A tryptophan is the only aromatic residue in this binding site, which lies mostly along the strands of a lipocalin-like domain-containing protein from Alphaproteobacteria. The binder is a helical miniprotein of 75 residues.

Target sequence: MADAAALLGTWRMVSWTRTAVATGKITDAMGADPIGYIAYHADGRMMALVVDRHRAKLKGTTPTDDEKVALFDSMLAYSASYTLDDDKVVHHVDAAWNPAWGVSDLIRPYTLEGDTLVISGAPGEDPVTGEAVIYRMEFRKVR

Starting binder: SRFSPERVAELIRLAAEAFPEVREDLERLRDAFLASHGGNPEFRRFALAILREILRDPERAERAVDIFEEYSRRQ

Here is the predicted structure of the unmutated complex.
């Protein structure tokens, strides 16, 4: 049984990958060097913000329409309440950068070992190829 | 809705009816999907992606359903 107190805090993303079911091919879900955090709070709230570290640079101070599309496609941001069930955390999403993530429950199998949090086994669809994939996210606790 | 659990299960059933070569595999897929309650949108999209892959490459149907059953139990 996972220790709920051990999940509390801020976790810096180390990697975010997906594995294609049909081929076993592993690709990056948020670039080669994602930057961001997931945080769990004692009041039952969690937040996630992750971007591709190397996402498009703006030409000026206000993004153009094409830049907005690229920036929207190279990030993830949402807030949720969360509940714990053995080896899973469920994120009850209530606000997200992408309305397709609106009000939904995200079931997240995870393991905790020391300062490492791994969320793996989350199924999905590759947004570019449409392939069935399994996601893996690894985090390090912020001290 | 296009992605409701009922709609996903119906699409799998229709595919099983239309493609006899993979009917048994698709019936397994539908059973595993229904056993998981089909609750979240990510899992429903995963199920539809698996369905498309089976229809595109029937030789891999058994393996695709084996993998789907594995991950559906984690939901």
């Amino acid at each position: 049984m996972a220790d709920a107190a051990a999940l509390l805090g801020t976790w810096r993303m180390v990697s975010w990958t997906r594995t294609a079911v049909a081929t076993g091919k592993i690709t990056d879900a948020m670039g080669a060097d994602p930057i961001g955090y997931i945080a769990y709070h004692a009041d039952g709230r969690m937040m996630a913000l992750v971007v591709d570290r190397h996402r498009a640079k703006l030409k000026g101070t206000t993004p153009t329409d094409d830049e907005k599309v690229a920036l929207f496609d190279s990030m993830l941001a949402y807030s949720a309440s969360y509940t714990l069930d053995d080896d899973k955390v469920v994120h009850h999403v209530d606000a997200a950068w992408n309305p397709a993530w609106g009000v939904s429950d995200l079931i997240r199998p995870y393991t905790l070992e020391g300062d490492t949090l791994v969320i793996s086994g989350a199924p999905g669809e590759d947004p570019v190829t449409g392939e069935a994939v399994i996601y893996r996210m690894e985090f390090r606790k912020v001290r | 809705s296009r992605f409701s659990p009922e709609r996903v299960a119906e699409l799998i059933r229709l595919a099983a009816e239309a493609f006899p070569e993979v009917r048994e595999d698709l019936e397994r897929l539908r059973d595993a999907f229904l056993a998981s309650h089909g609750g979240n949108p990510e899992f429903r999209r995963f199920a539809l992606a698996i369905l498309r892959e089976i229809l595109r490459d029937p030789e891999r149907a058994e393996r695709a359903v084996d993998i789907f059953e594995e991950y559906s139990r984690r939901q």

All structures and effects on binding here are computed predictions, not measurements. Each mutant is made from and compared with the current lead, initially the starting binder, and mutations always refer to the binder.

## Mutant 1

What does Arg45Lys + Phe46Ile + Ile67Val, spanning helices 3 and 4, do?

Result: It ranks far worse, with no reliable pose. Phe46 had nestled among the target's Val21, Pro123, Gly124, Ala132 and Ile134, while Ile67 met Val21 and Arg45 grazed target Glu125. Smaller side chains may underfill this nonpolar patch, though no single mutation can be blamed.

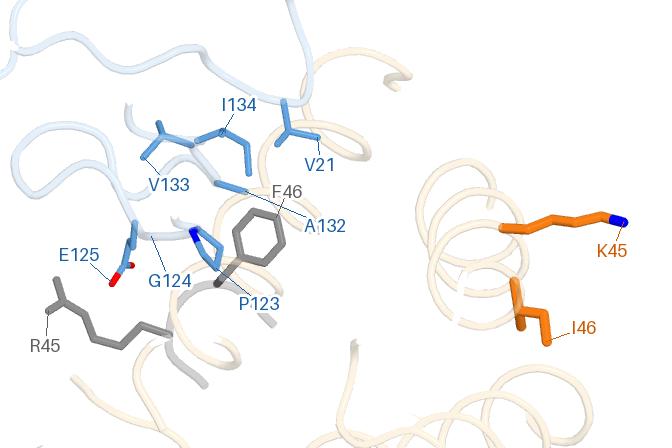
Phe46Ile and Arg45Lys are overlaid on the starting pose near target Val21, Pro123, Glu125 and Ile134, with old side chains gray, new ones orange and target residues blue. Dashes in these pictures mark polar contacts in a single prediction; only those that persist from model to model count as bonds in the text.

## Mutant 2

How does Tyr71Asn, in helix 4, fare?

Result: It is expected to hurt binding greatly. The tyrosine lay against target Gly121 and Ile134, a surface that small, polar asparagine probably cannot cover, and the binder's placement becomes uncertain.

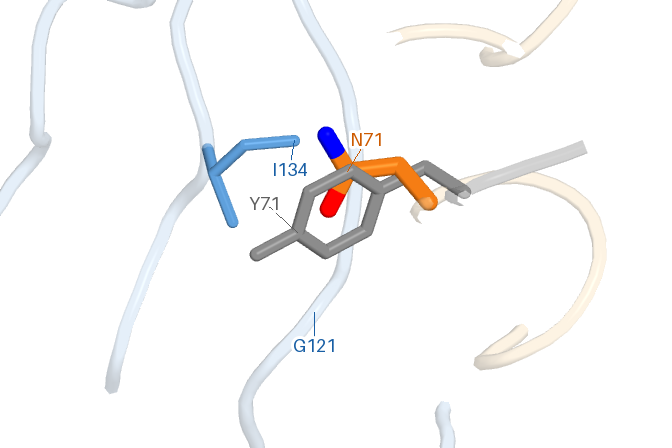
Tyr71Asn is overlaid beside target Gly121 and Ile134.

## Mutant 3

What follows from Glu53Tyr in helix 3?

Result: The mutant ranks far worse and has no convincing pose. Glu53 hydrogen-bonded to the backbone of target Ala132, where a bulky ring may not fit.

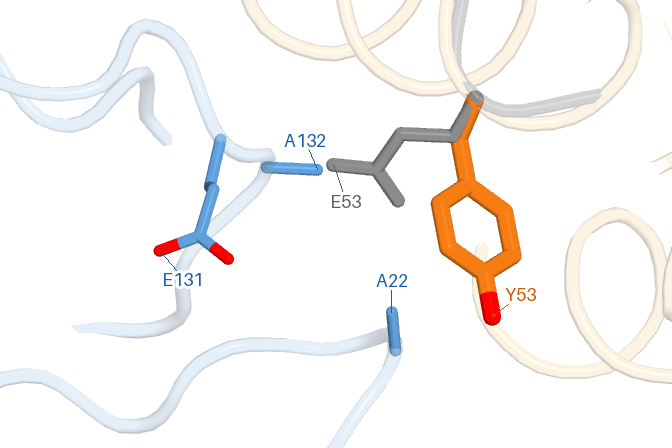
Glu53Tyr is overlaid near target Ala22, Glu131 and Ala132.

## Mutant 4

Does Gln75Leu, at the binder's C-terminus, matter?

Result: The ranking is essentially unchanged, so Gln75 stays. Glutamine brushed target Lys88, Ile107 and Pro123, whereas leucine rests against Ile107, Pro109 and Pro123. Extra packing may count for little at a mobile chain end.

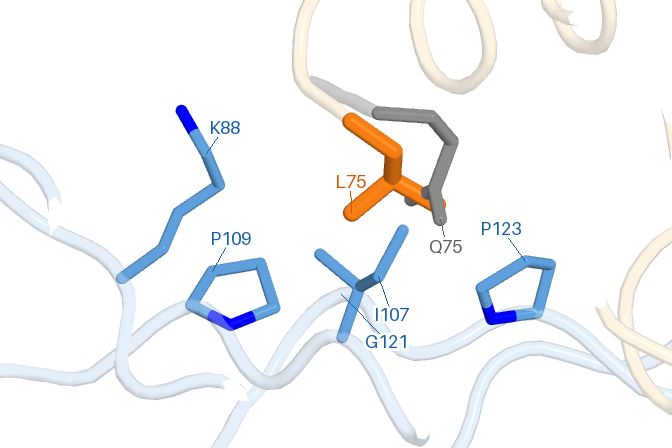
Gln75Leu appears with target Lys88, Ile107, Pro109 and Pro123.

## Mutant 5

What is the effect of Ala64Phe in helix 4?

Result: It ranks better and becomes the current lead. Alanine made no lasting contact, but phenylalanine reaches the target's loop residues Val21 and Ala22, plausibly burying more nonpolar surface. Elsewhere, Arg45 settles against target Glu125, and Ile50 loses touch with target Val21.

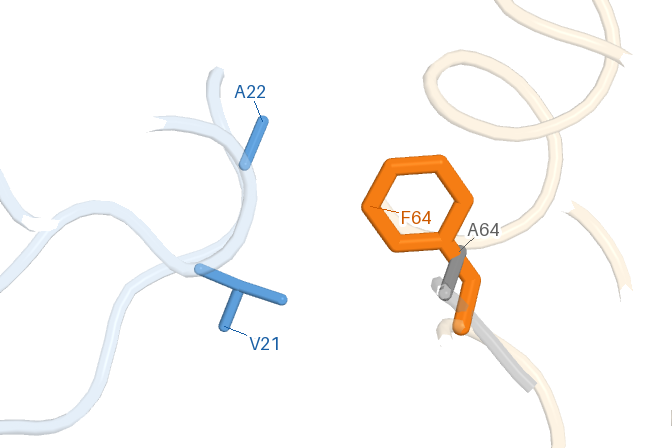
Ala64Phe is shown with target Val21 and Ala22.

## Mutant 6

How does Pro41Arg + Arg63His + Arg74Tyr, across helices 3 and 4, compare?

Result: The combination is expected to help, and all three mutations are carried forward. In the preceding lead, Arg74 formed a salt bridge with target Asp87. Tyrosine instead makes a backbone hydrogen bond to target Lys88, while keeping the packing against Pro109. Position 41 loses its faint contact with target Ala100 and Ser104, and position 63 still only skims target Val21.

Arg45 also gains a salt bridge to target Glu125, while Glu53 now sits near the like charge of target Glu131. This comparison alone cannot divide the credit.

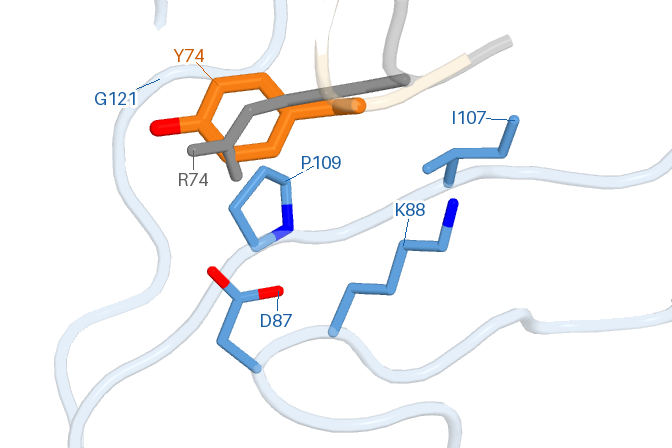
Arg74Tyr appears with target Asp87, Lys88 and Pro109.

## Mutant 7

What happens with Arg52Ser in helix 3?

Result: It ranks far worse, without a dependable pose. Arg52 made a salt bridge to target Glu125 and a hydrogen bond to the backbone of Gly130. Serine is uncharged and probably too short to replace either link.

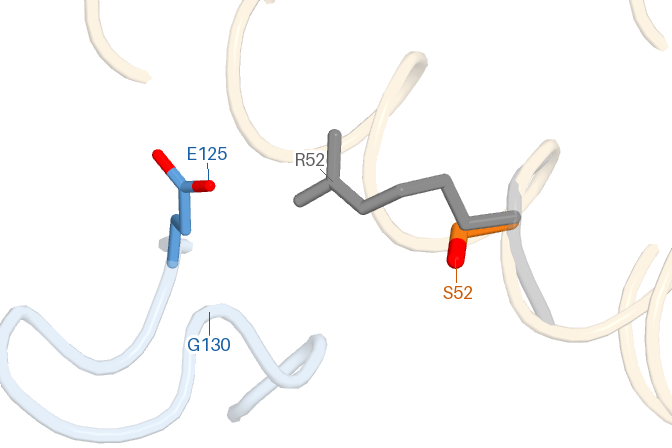
Arg52Ser is overlaid beside target Glu125 and Gly130.

## Mutant 8

Does Glu53Asn + Phe64Glu + Tyr74Ile help or hurt?

Result: It is expected to hurt badly, and no clear pose emerges. Asn53 removes a negative charge near target Glu131, but Glu64 introduces one where phenylalanine covered target Val21 and Ala22. Ile74 removes the ring beside target Pro109. Lost packing is a plausible cause, though the effects are entangled.

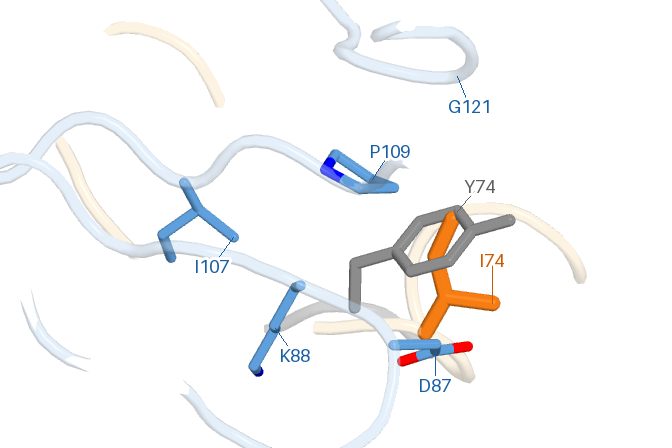
Tyr74Ile is overlaid near target Asp87, Lys88 and Pro109.

## Mutant 9

What does His63Arg, restoring the starting residue in helix 4, do?

Result: The reversal ranks far worse, so histidine matters in this background. His63 only grazed target Val21, and arginine finds no stable partner, which hardly explains the drop. The effect may be indirect: Asn40 loses its hydrogen bond to the target's Asp105 backbone, Glu42 its salt bridge to target Arg108, and Tyr71 its contact with target Gly121.

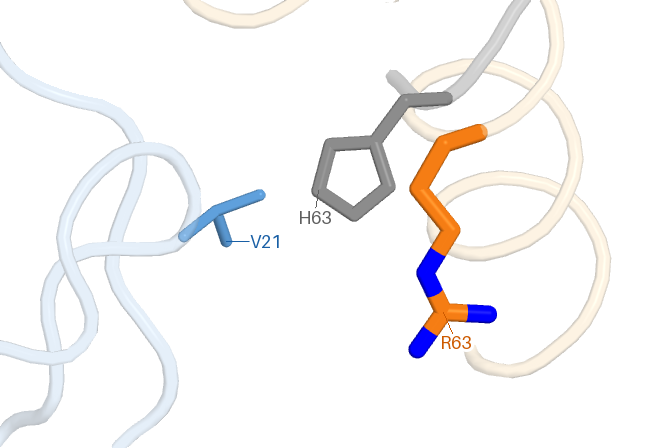
His63Arg is shown with target Val21.

## Mutant 10

How does Arg52His rank?

Result: Far worse, with the binder's position unresolved. Histidine is shorter than arginine and mostly neutral, so, like serine, it probably cannot link target Glu125 and the Gly130 backbone.

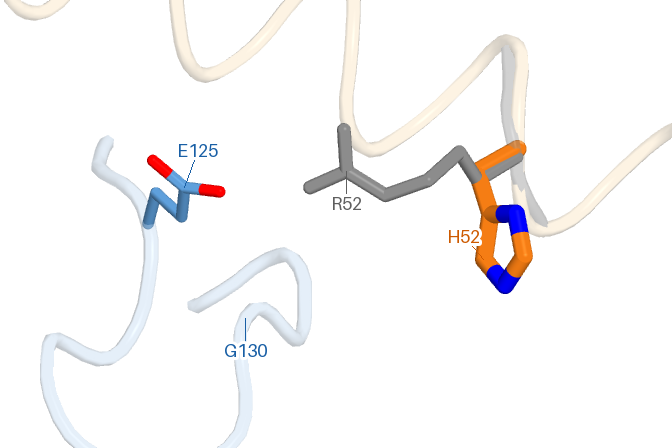
Arg52His is overlaid near target Glu125 and Gly130.

## Mutant 11

What comes of Ala49Ser + Arg60Tyr + Gln75Met?

Result: Together they are expected to hurt greatly, leaving no trustworthy pose. Ala49 in helix 3 sat against target Ala132, loop residue Arg60 hydrogen-bonded to the target's Ala22 backbone, and Gln75 made only glancing contacts. Added polarity at 49 or loss of the arginine's bond could be responsible.

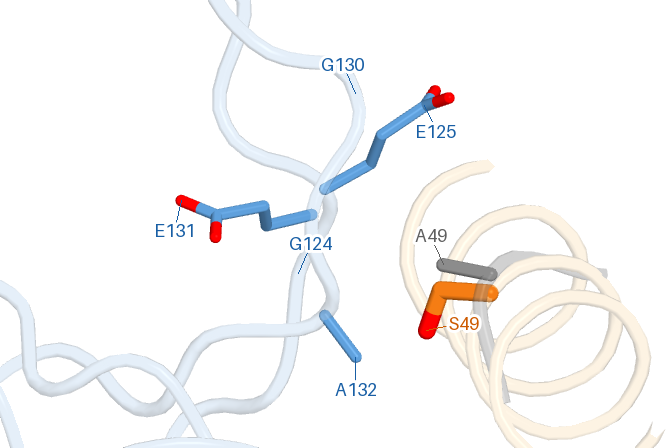
Ala49Ser is overlaid near target Glu125, Glu131 and Ala132.

## Mutant 12

How does Glu42Lys + Ala49Tyr + Arg52Leu, all in helix 3, fare?

Result: This mutant ranks far worse and cannot be placed with confidence. Lys42 would repel target Arg108, the former partner of Glu42, and Leu52 cannot form a salt bridge with target Glu125. Tyr49 may also crowd target Ala132. Any of these could contribute.

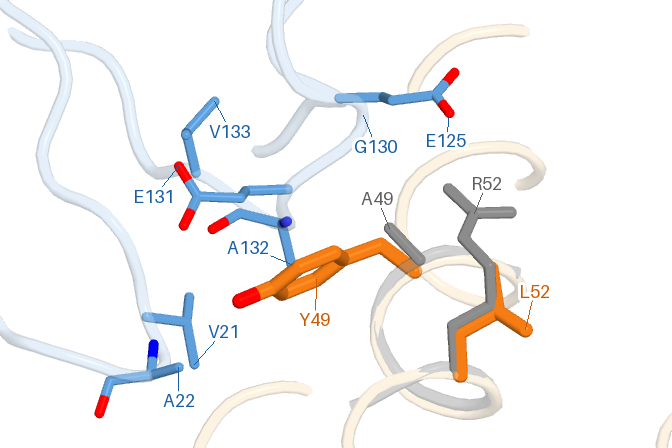
Ala49Tyr and Arg52Leu are overlaid near target Glu125, Gly130 and Ala132.

## Mutant 13

What is expected of Phe46Asn + Phe64Tyr + Gln75Tyr?

Result: The set is expected to hurt severely, and its pose is uncertain. Asn46 puts a small polar group where a ring covered the target's nonpolar patch, a likely cost. The new hydroxyl at 64 and the ring at the lightly engaged terminus cannot be judged separately.

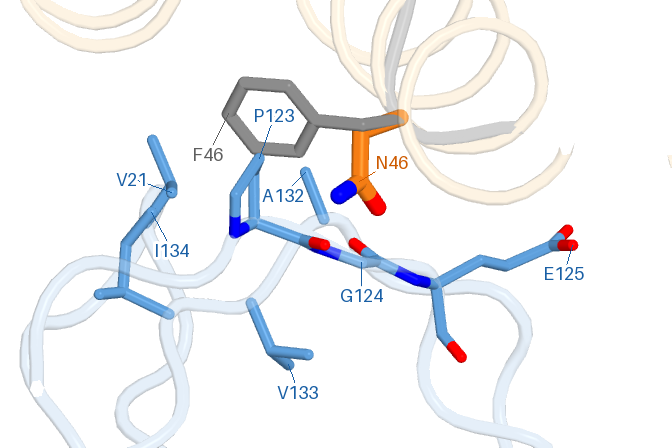
Phe46Asn is overlaid near target Val21, Pro123, Ala132 and Ile134.

## Mutant 14

What does Phe46Trp do on its own?

Result: It ranks far worse, with no settled pose. Tryptophan is still aromatic, but its larger ring system may not fit the space phenylalanine filled among target Val21, Pro123, Gly124, Ala132 and Ile134.

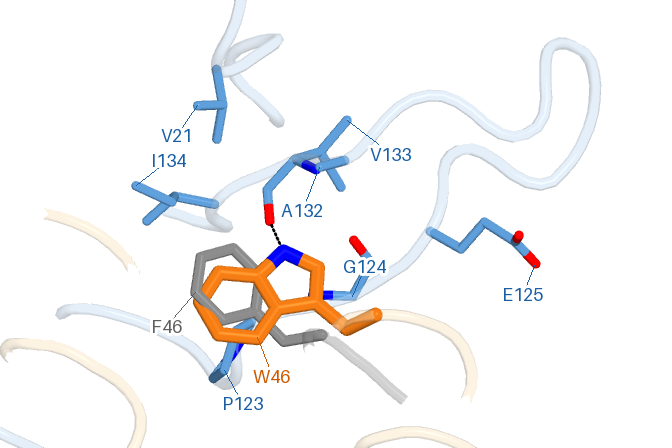
Phe46Trp appears with target Val21, Pro123, Ala132 and Ile134.

## Mutant 15

Where does Arg45Gln + Phe46Tyr + Glu53Ile rank?

Result: Far below the current lead. Gln45 gives up the salt bridge to target Glu125. Tyr46 keeps target Pro123, Ala132 and Ile134 but loses Val21 and Gly124. Arg52 also loses its bond to target Gly130, and Tyr71 shifts from target Ile134 to Pro123.

Ile53 trades a like-charge pairing for packing against target Ala22 and Ala132, Arg56 gains a salt bridge to target Glu131, and Tyr74 meets target Asp87. These additions apparently cannot offset the losses.

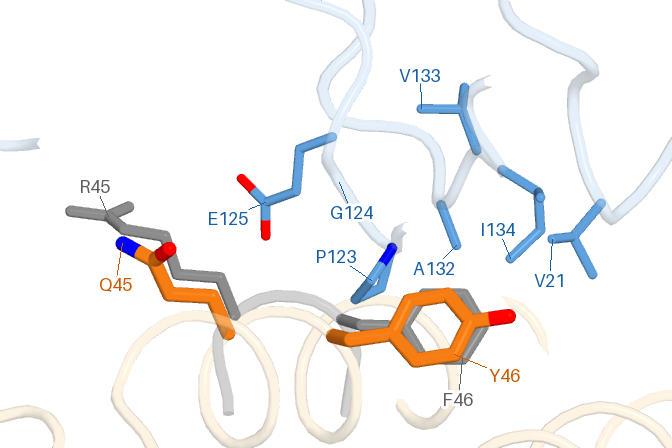
Phe46Tyr and Arg45Gln appear with target Val21, Pro123, Glu125 and Ile134.

## Mutant 16

Does Glu53Asp + Tyr71Arg + Tyr74Phe help or hurt?

Result: It is expected to hurt greatly, and the docking is unreliable. Asp53 retains the negative charge that lay near target Glu131, and Phe74 retains the ring that met target Pro109. Arg71, bringing charge to where tyrosine covered target Gly121 and Ile134, is the likeliest cause, though it is not isolated.

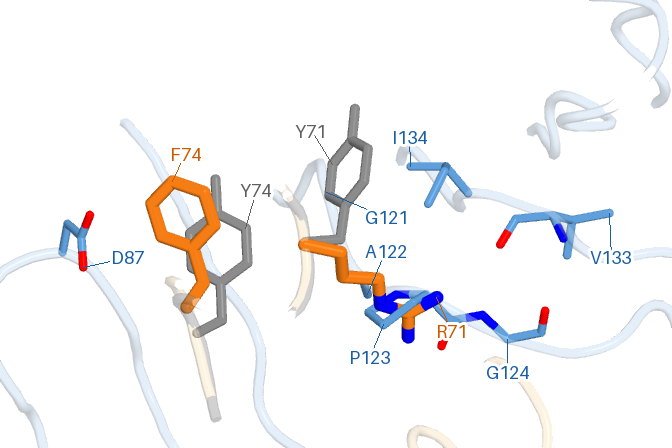
Tyr74Phe and Tyr71Arg are overlaid near target Asp87, Gly121 and Ile134.

## Mutant 17

What about Val22Ala, in a loop of the binder?

Result: It ranks better and becomes the current lead. Neither valine nor alanine makes a persistent target contact, so the contacts do not explain the gain.

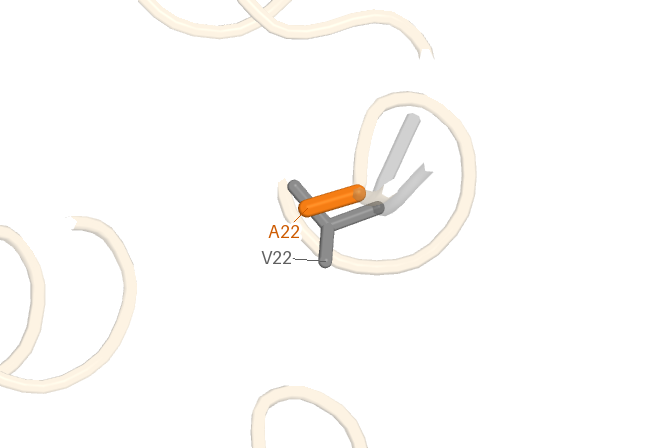
The binder's Val22Ala is shown, with no target residue close enough to draw.

## Mutant 18

How does Glu42Ala + Tyr71Asn + Gln75Val compare?

Result: It ranks far worse and lacks a credible pose. Ala42 cannot keep the salt bridge to target Arg108, Asn71 removes the ring from target Gly121 and Ile134, and Val75 replaces a marginal contact. Tyr71Asn alone ranked far worse earlier, so it may suffice here.

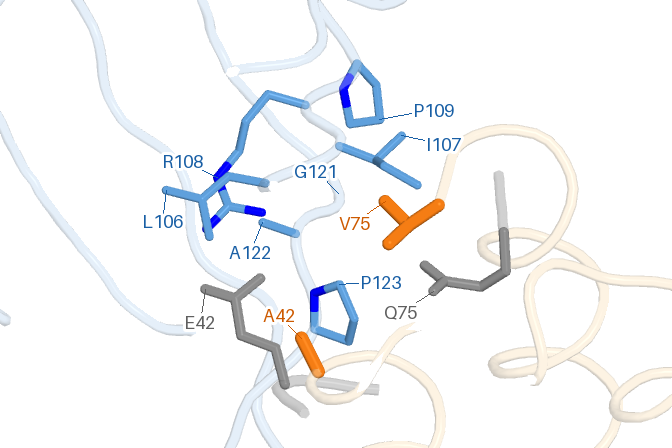
Glu42Ala and Gln75Val appear with target Ile107, Arg108, Pro109 and Pro123.

## What the target wants

The best design is mutant 17, carrying Val22Ala + Pro41Arg + Arg63His + Ala64Phe + Arg74Tyr. It ranks far better than the start, and its interface is predicted with confidence.

Final binder: SRFSPERVAELIRLAAEAFPEAREDLERLRDAFLASHGGNREFRRFALAILREILRDPERAEHFVDIFEEYSRYQ

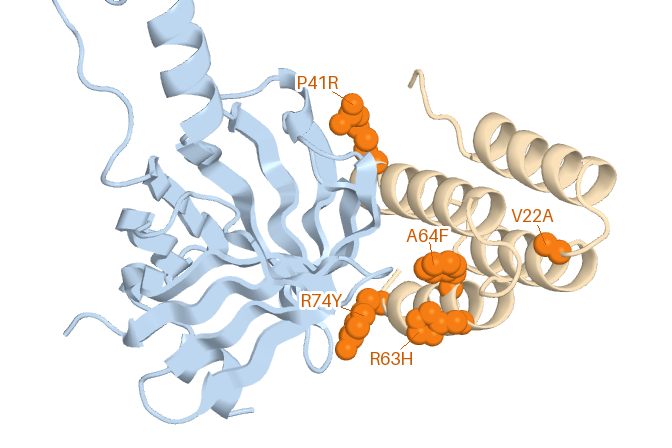
The final complex shows the target in pale blue and the binder in pale orange, with side chains that differ from the start as orange spheres.

The predictions favor well-fitted rings over the target's nonpolar surface: binder Phe46 in the patch around Pro123, Ala132 and Ile134, Tyr71 over Gly121 and Ile134, and Phe64 against Val21 and Ala22. Binder Ala49, Ile50, Ile67 and Tyr74 complete the packing, though none is tested alone.

Around this core, they favor complementary polar groups, most clearly binder Arg52 for target Glu125 and Gly130. The best design also pairs binder Arg45 with target Glu125 and binder Glu42 with target Arg108, while Asn40 and Arg60 hydrogen-bond to the target's backbone. Binder His63 and Ala22 are preferred despite little or no direct contact.

The predictions argue against tryptophan at 46, asparagine at 71, shorter neutral residues at 52, tyrosine at 53 and a return to arginine at 63.